# Interface variants of a minibinder against the BRX1 Brix domain

The target was the Brix domain of ribosome biogenesis protein BRX1 homolog from Drosophila melanogaster.

Target sequence: QRVLVFSARGISHRDRHLMKDIKTLMPHHRPESKMERSKTLSVVNEMCEMKHCNKAMLFEGRRKRDLYMWISNTSGSTGPSAKFLIENIHTMAELKMTGNCLRGSRPLLSFDSKFDELPHLKLLKELFVQTYSVPNHHPKSQPFVDHVFTFTYLDKRIWFRNFQILSEDGGLSEVGPRYVMNPVKIFDGSFT

Starting binder sequence: MSKERREFRRQLREFIRRARSMGSSGAPRVITLDAKGPLVRHLEERFRKQEESDEPLVISVDDD

The predicted pose of the binder on its target:
Amino acid sequence: QRVLVFSARGISHRDRHLMKDIKTLMPHHRPESKMERSKTLSVVNEMCEMKHCNKAMLFEGRRKRDLYMWISNTSGSTGPSAKFLIENIHTMAELKMTGNCLRGSRPLLSFDSKFDELPHLKLLKELFVQTYSVPNHHPKSQPFVDHVFTFTYLDKRIWFRNFQILSEDGGLSEVGPRYVMNPVKIFDGSFT
Amino acid sequence: MSKERREFRRQLREFIRRARSMGSSGAPRVITLDAKGPLVRHLEERFRKQEESDEPLVISVDDD
Repeated sequence: QRVLVFSARGISHRDRHLMKDIKTLMPHHRPESKMERSKTLSVVNEMCEMKHCNKAMLFEGRRKRDLYMWISNTSGSTGPSAKFLIENIHTMAELKMTGNCLRGSRPLLSFDSKFDELPHLKLLKELFVQTYSVPNHHPKSQPFVDHVFTFTYLDKRIWFRNFQILSEDGGLSEVGPRYVMNPVKIFDGSFT
Repeated sequence: MSKERREFRRQLREFIRRARSMGSSGAPRVITLDAKGPLVRHLEERFRKQEESDEPLVISVDDD
């Protein structure tokens, strides 16, 4: 249950910082060097097989202006896969947090109920759960969840946030990163 | 306190209570929130207001 997380050409410095933040949230990821310009996206399926990954998260840019992110179930090249335009990025470093650090390695995933109602969101929810969920073998002995990834469908886009659960008073404090996923295309197969 | 605020507080507390109890089982944890409920509506409102702000969002039982 590993996710290959890496980039292709055209991403900005800020995009790379976002990718680094996401890798921090996903201890089950495997990194990979930047994908060669000459390779087609189907090569990612082969890379996943070689690296023993069953999911991929690929960041690619267009002229360092637009950031696209792919998430795919690459196991047996079965898919599905999805391409998103990433908007409204705030990295962890850009958020004005004081003394805040991530605790625990296993998040709660929270979705609004639209993800159980609209067909394309039902499919995306499955991809998100399989990709963002940290595997069951928790490195800590703590019996509770420390933070939550929220996926909110608003204005036809999916808003990602990461909150730390404050213990005694029952509040939530944002850690980051922030980004908005605008679905561009959903495919039945892996990168196809 | 208004009915809407009482429902928000209840839903937030319930959400956190469920989250903390799920951690004890070790399995992947997924919670679905009612899209029409006060917690989701609160999140949507806060997300729109902070769209260009670097301030981290804090959501507490005493929130508006």

All structures and binding effects described here are computed estimates that have yet to be tested experimentally.

## The two helices and adjoining loops

In step 1, D34H/F47Y was predicted to impair binding severely, and the starting design remained the baseline. In binder helix 2, F47 lay against target T152, W159 and R161. Tyrosine kept these partners and added target L154, but the salt bridge from binder E44 to target K114 disappeared. Loop position 34 only grazed target S113 in either form. The added hydroxyl may have been costly to bury, although neither edit was tested alone.

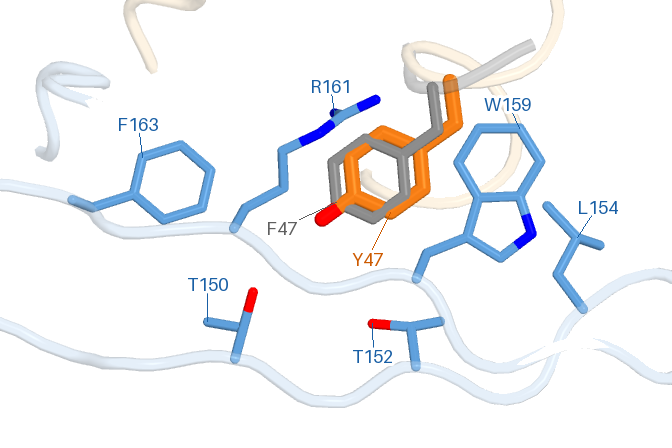
F47Y beside target T152, L154, W159 and R161, with the old side chain gray, the new one orange and target residues blue. Here and below, any dashes link polar atoms that lie close in one sampled model; a bond that most other predictions lack is treated as absent in the text.

Step 2, F15I/S24I/L33V/E55Q, greatly reduced predicted binding and was discarded. In helix 1, F15 had contacted target L108, S110, V148 and L172. Binder S24, L33 and E55 had made backbone hydrogen bonds to target P143, F111/S113 and R178, respectively. The variant could not be placed reliably, so loss of the aromatic ring was only one possible cause.

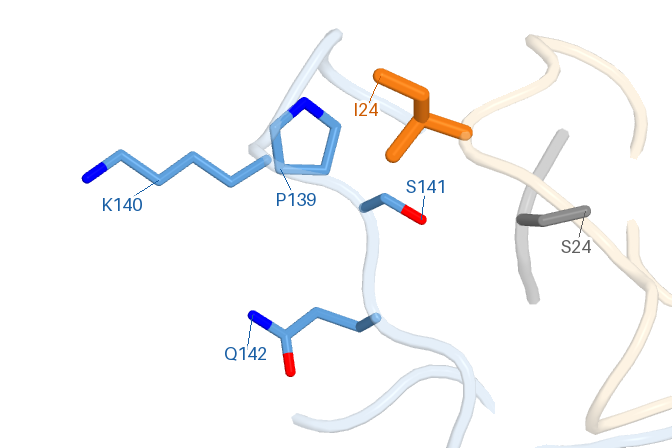
S24I near target P139, K140, S141 and Q142, with the previous binder superimposed on the new pose.

In step 3, G23L/E51D/V58L was predicted to be advantageous and became the baseline. Whereas G23 in helix 1 had scarcely reached the target, leucine rested against target P107, L108 and D146. In helix 2, the shorter D51 gained a hydrogen bond to target N88, and loop residue L58 settled against target S173. All three edits added contact, so any could have contributed.

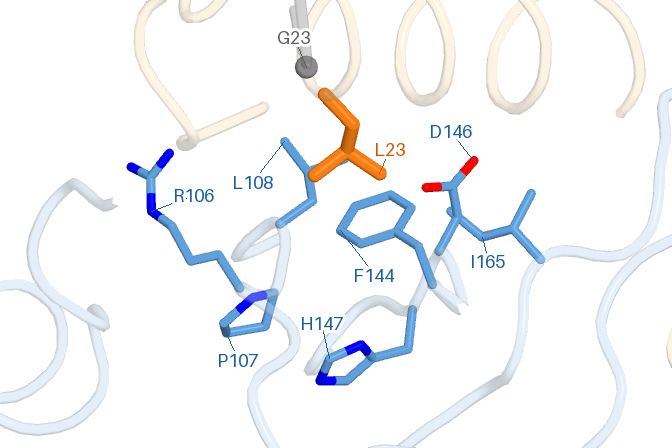
G23L among target R106, P107, L108 and D146.

Predicted binding was reduced by L23A/H42F/D51E in step 4, and the edits were dropped. Alanine gave up the packing on target P107 and L108, while glutamate lost the hydrogen bond to target N88. Position 42 in helix 2 had no persistent target partner either way. Undoing these gains from the preceding step probably explained the decline.

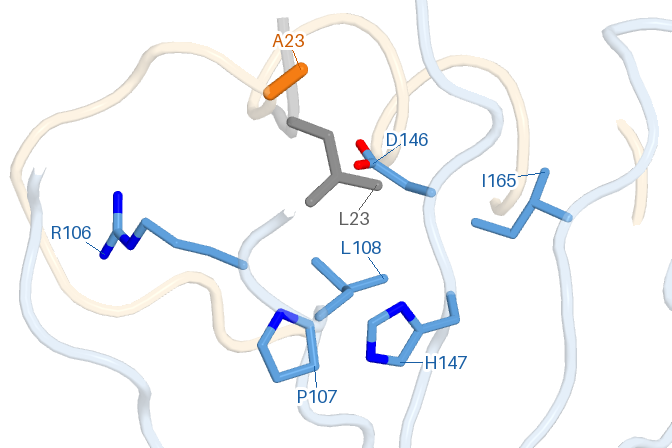
L23A beside target P107, L108 and D146.

Step 5 introduced E44I/Q50S into helix 2, which was predicted to be damaging and was not kept. Isoleucine touched target T152 and L154 but could not preserve the salt bridge to target K114. Serine still hydrogen-bonded to target R161 and gained a backbone bond to target R178, but no longer reached target E174. Either lost polar interaction might have mattered.

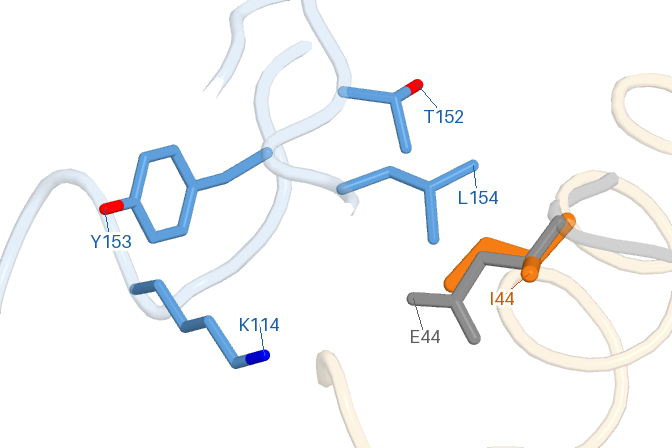
E44I near target K114, T152, Y153 and L154.

## The loops and strand 1

In step 6, R13N/D51S/P56K/I59Y was predicted to be highly damaging, leaving the baseline in place. Binder R13 in helix 1 had formed a salt bridge with target D169, and binder D51 had bonded to target N88. In the C-terminal loop, P56 had contacted target E174, while I59 had lain on target F163 and L172. No dependable pose emerged to show which change was responsible.

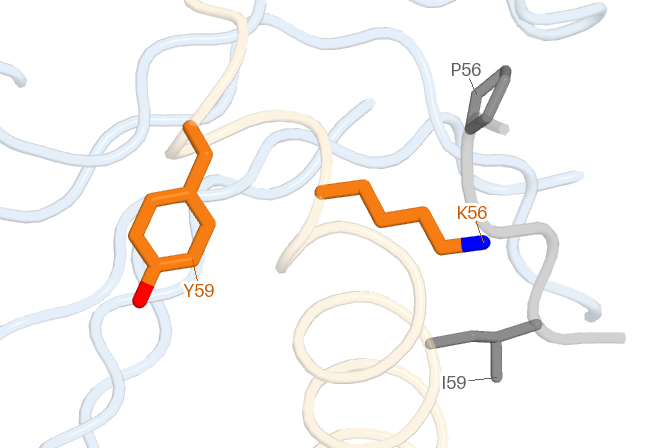
I59Y and P56K, with the previous binder overlaid on the new pose.

Predicted binding was sharply reduced in step 7 by L12M/A35E, which was rejected. In the loop after strand 1, E35 formed a salt bridge with target K114 but also sat close to the acidic target residues D112 and E117. In helix 1, M12 retained contact with target L172, yet neighboring binder F15 lost its packing on target S110, V148 and L172. Charge repulsion and disturbed helix packing were both plausible causes.

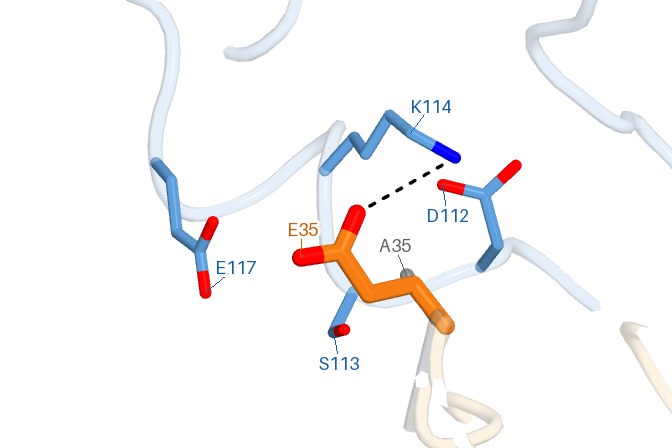
A35E beside target D112, S113, K114 and E117.

Step 8, G37S/V61P, was predicted to improve binding, and both loop edits entered the baseline. Position 37 made no lasting target contact before or after, and proline lay against target D169 as valine had. The contacts did not explain the gain. Replacing glycine and introducing proline both restrict a backbone, so the loops may have been better preorganized.

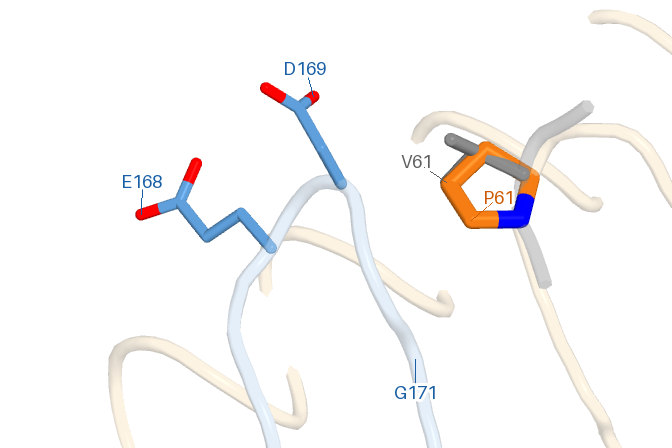
V61P near target E168, D169 and G171.

In step 9, R29E/L33H/R48L/I59L was predicted to impair binding greatly and was set aside. Binder R29 and L33 had paired through their backbones with the target segment from L109 to S113. Binder R48 had formed a salt bridge with target D155, which leucine cannot make, and binder I59 had contacted target F163 and L172. A polar histidine may have unsettled strand 1, but the variant's placement was too uncertain to assign a cause.

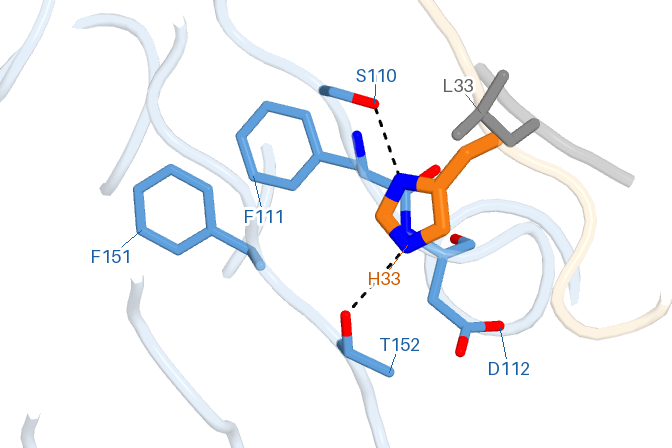
L33H with target S110, F111, D112, F151 and T152.

Predicted binding was essentially unchanged by S24T/L43M/D54G in step 10, so the baseline stood. M43 in helix 2 gained contact with target T150, whereas T24 in helix 1 only brushed target R106. Loop position 54 stayed at the fringe of target H90, E94 and L95. The additional packing thus brought no evident net benefit.

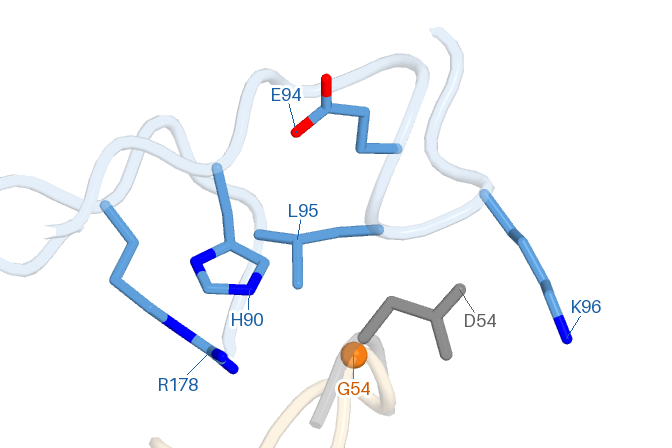
D54G near target H90, E94, L95 and R178.

## Strand 1 and its flanking helices

Step 11, M22I/V30I/Q50S/D54G, was predicted to be slightly advantageous and was carried forward. I22 in helix 1 kept contact with target L108, and I30 in strand 1 with target F111 and V129, where the larger side chain may have fitted more snugly. Binder S50 again bonded to target R161 and R178, and binder G54 remained peripheral. No edit could be credited alone, but the acceptance of Q50S here suggested that E44I had been the greater liability in step 5.

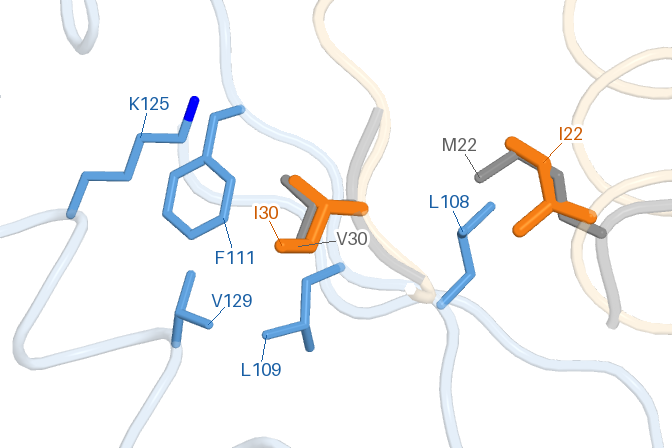
V30I and M22I with target L108, L109, F111 and V129.

In step 12, I31F/S53T/E55D/P56Y was predicted to be tolerated, without displacing the baseline. F31 preserved the strand's backbone bonds to target L109 and F111 and its packing on target L108, though not on target S110. In the C-terminal loop, T53 lost the bonds to target H90 and R178, D55 kept its backbone bond to target R178, and Y56 contacted target L95 and M97 instead of E174. These changes may have offset one another.

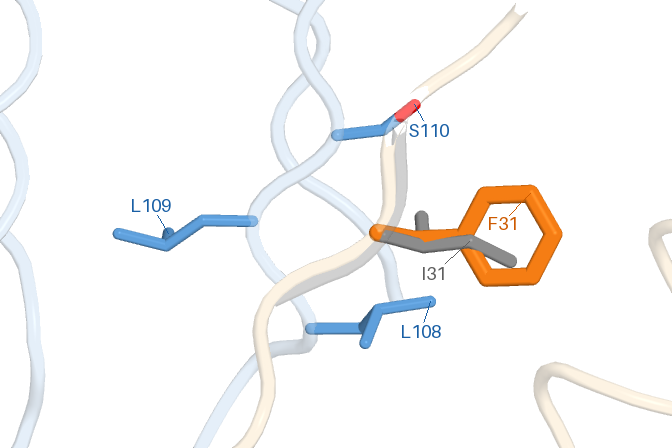
I31F beside target L108, L109 and S110.

Step 13, R20L/D51A, left predicted binding about the same and was not adopted. In helix 1, leucine exchanged a salt bridge with target D146 and a bond to the target L166 backbone for packing on target D146 and I165. Binder A51 still touched target W159 but lost the hydrogen bond to target N88. That bond therefore appeared dispensable, unless L20 compensated, pointing toward binder position 23 in steps 3 and 4.

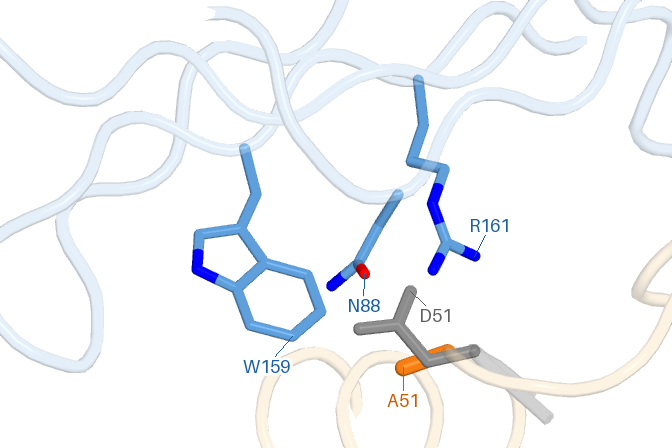
D51A near target N88, W159 and R161.

In step 14, L23A/I30V/R48S was predicted to impair binding, and the baseline was retained. Binder A23 again failed to reach target L108, while binder V30 kept the same partners as isoleucine. In helix 2, S48 lost the salt bridge to target D155 and most of the contact with target L154. Shortening positions 23 and 48 was the likeliest cause, although their effects could not be separated.

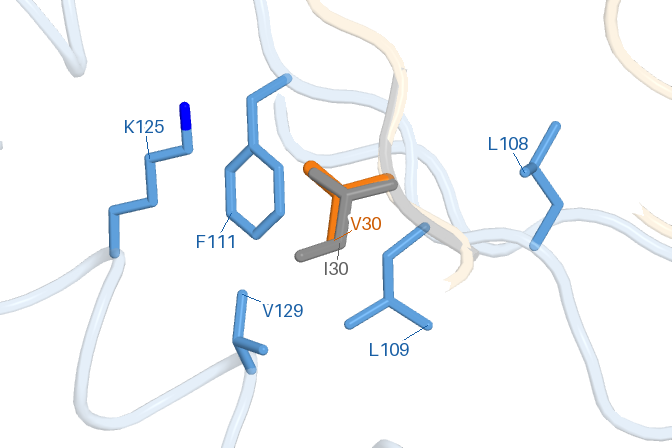
I30V beside target L109, F111, K125 and V129.

## The complete interface

The best design came from step 11, and its predicted binding was greatly improved over the start. It carried M22I/G23L/V30I/G37S/Q50S/E51D/D54G/V58L/V61P, and its interface was modelled with confidence.

Final binder sequence: MSKERREFRRQLREFIRRARSILSSGAPRIITLDAKSPLVRHLEERFRKSDESGEPLLISPDDD

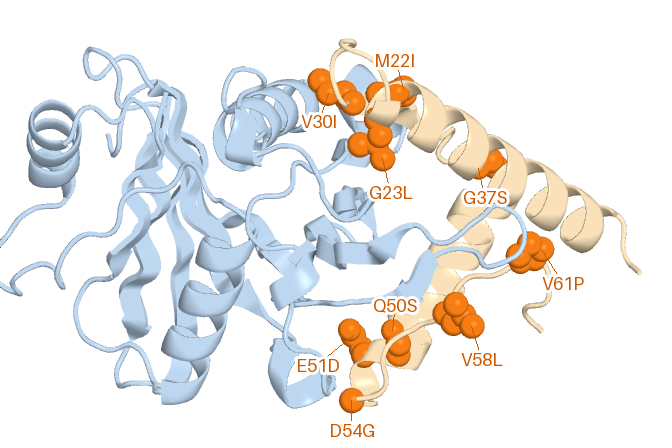
The final complex, with the target pale blue, the binder pale orange and side chains that differ from the start as orange spheres.

The predictions favored a binder with a hydrophobic strand at I30, I31 and L33, paired along target L109 to S113. Helix 1 supplied nonpolar side chains, with L12, F15 and I16 around target L172, and I22 and L23 on target L108. Helix 2 placed aromatic F47 against target W159 and R161, and basic R48 beside target D155. Binder L57 and I59 covered target F163 while bonding to the target backbone. Binder positions 20, 31, 51 and 53 to 56 accepted at least some substitution, and S37 with P61 was preferred in the loops.

Because edits always came in groups, the cautions remained inferences. The predictions disfavored variants with a small residue at binder position 23, an acid at 35 beside the target's carboxylates, tyrosine at 47, or loss of the charge at 44 or 48. Combinations that altered binder F15, L33 or I59 gave no reliable pose, which argued for preserving those side chains.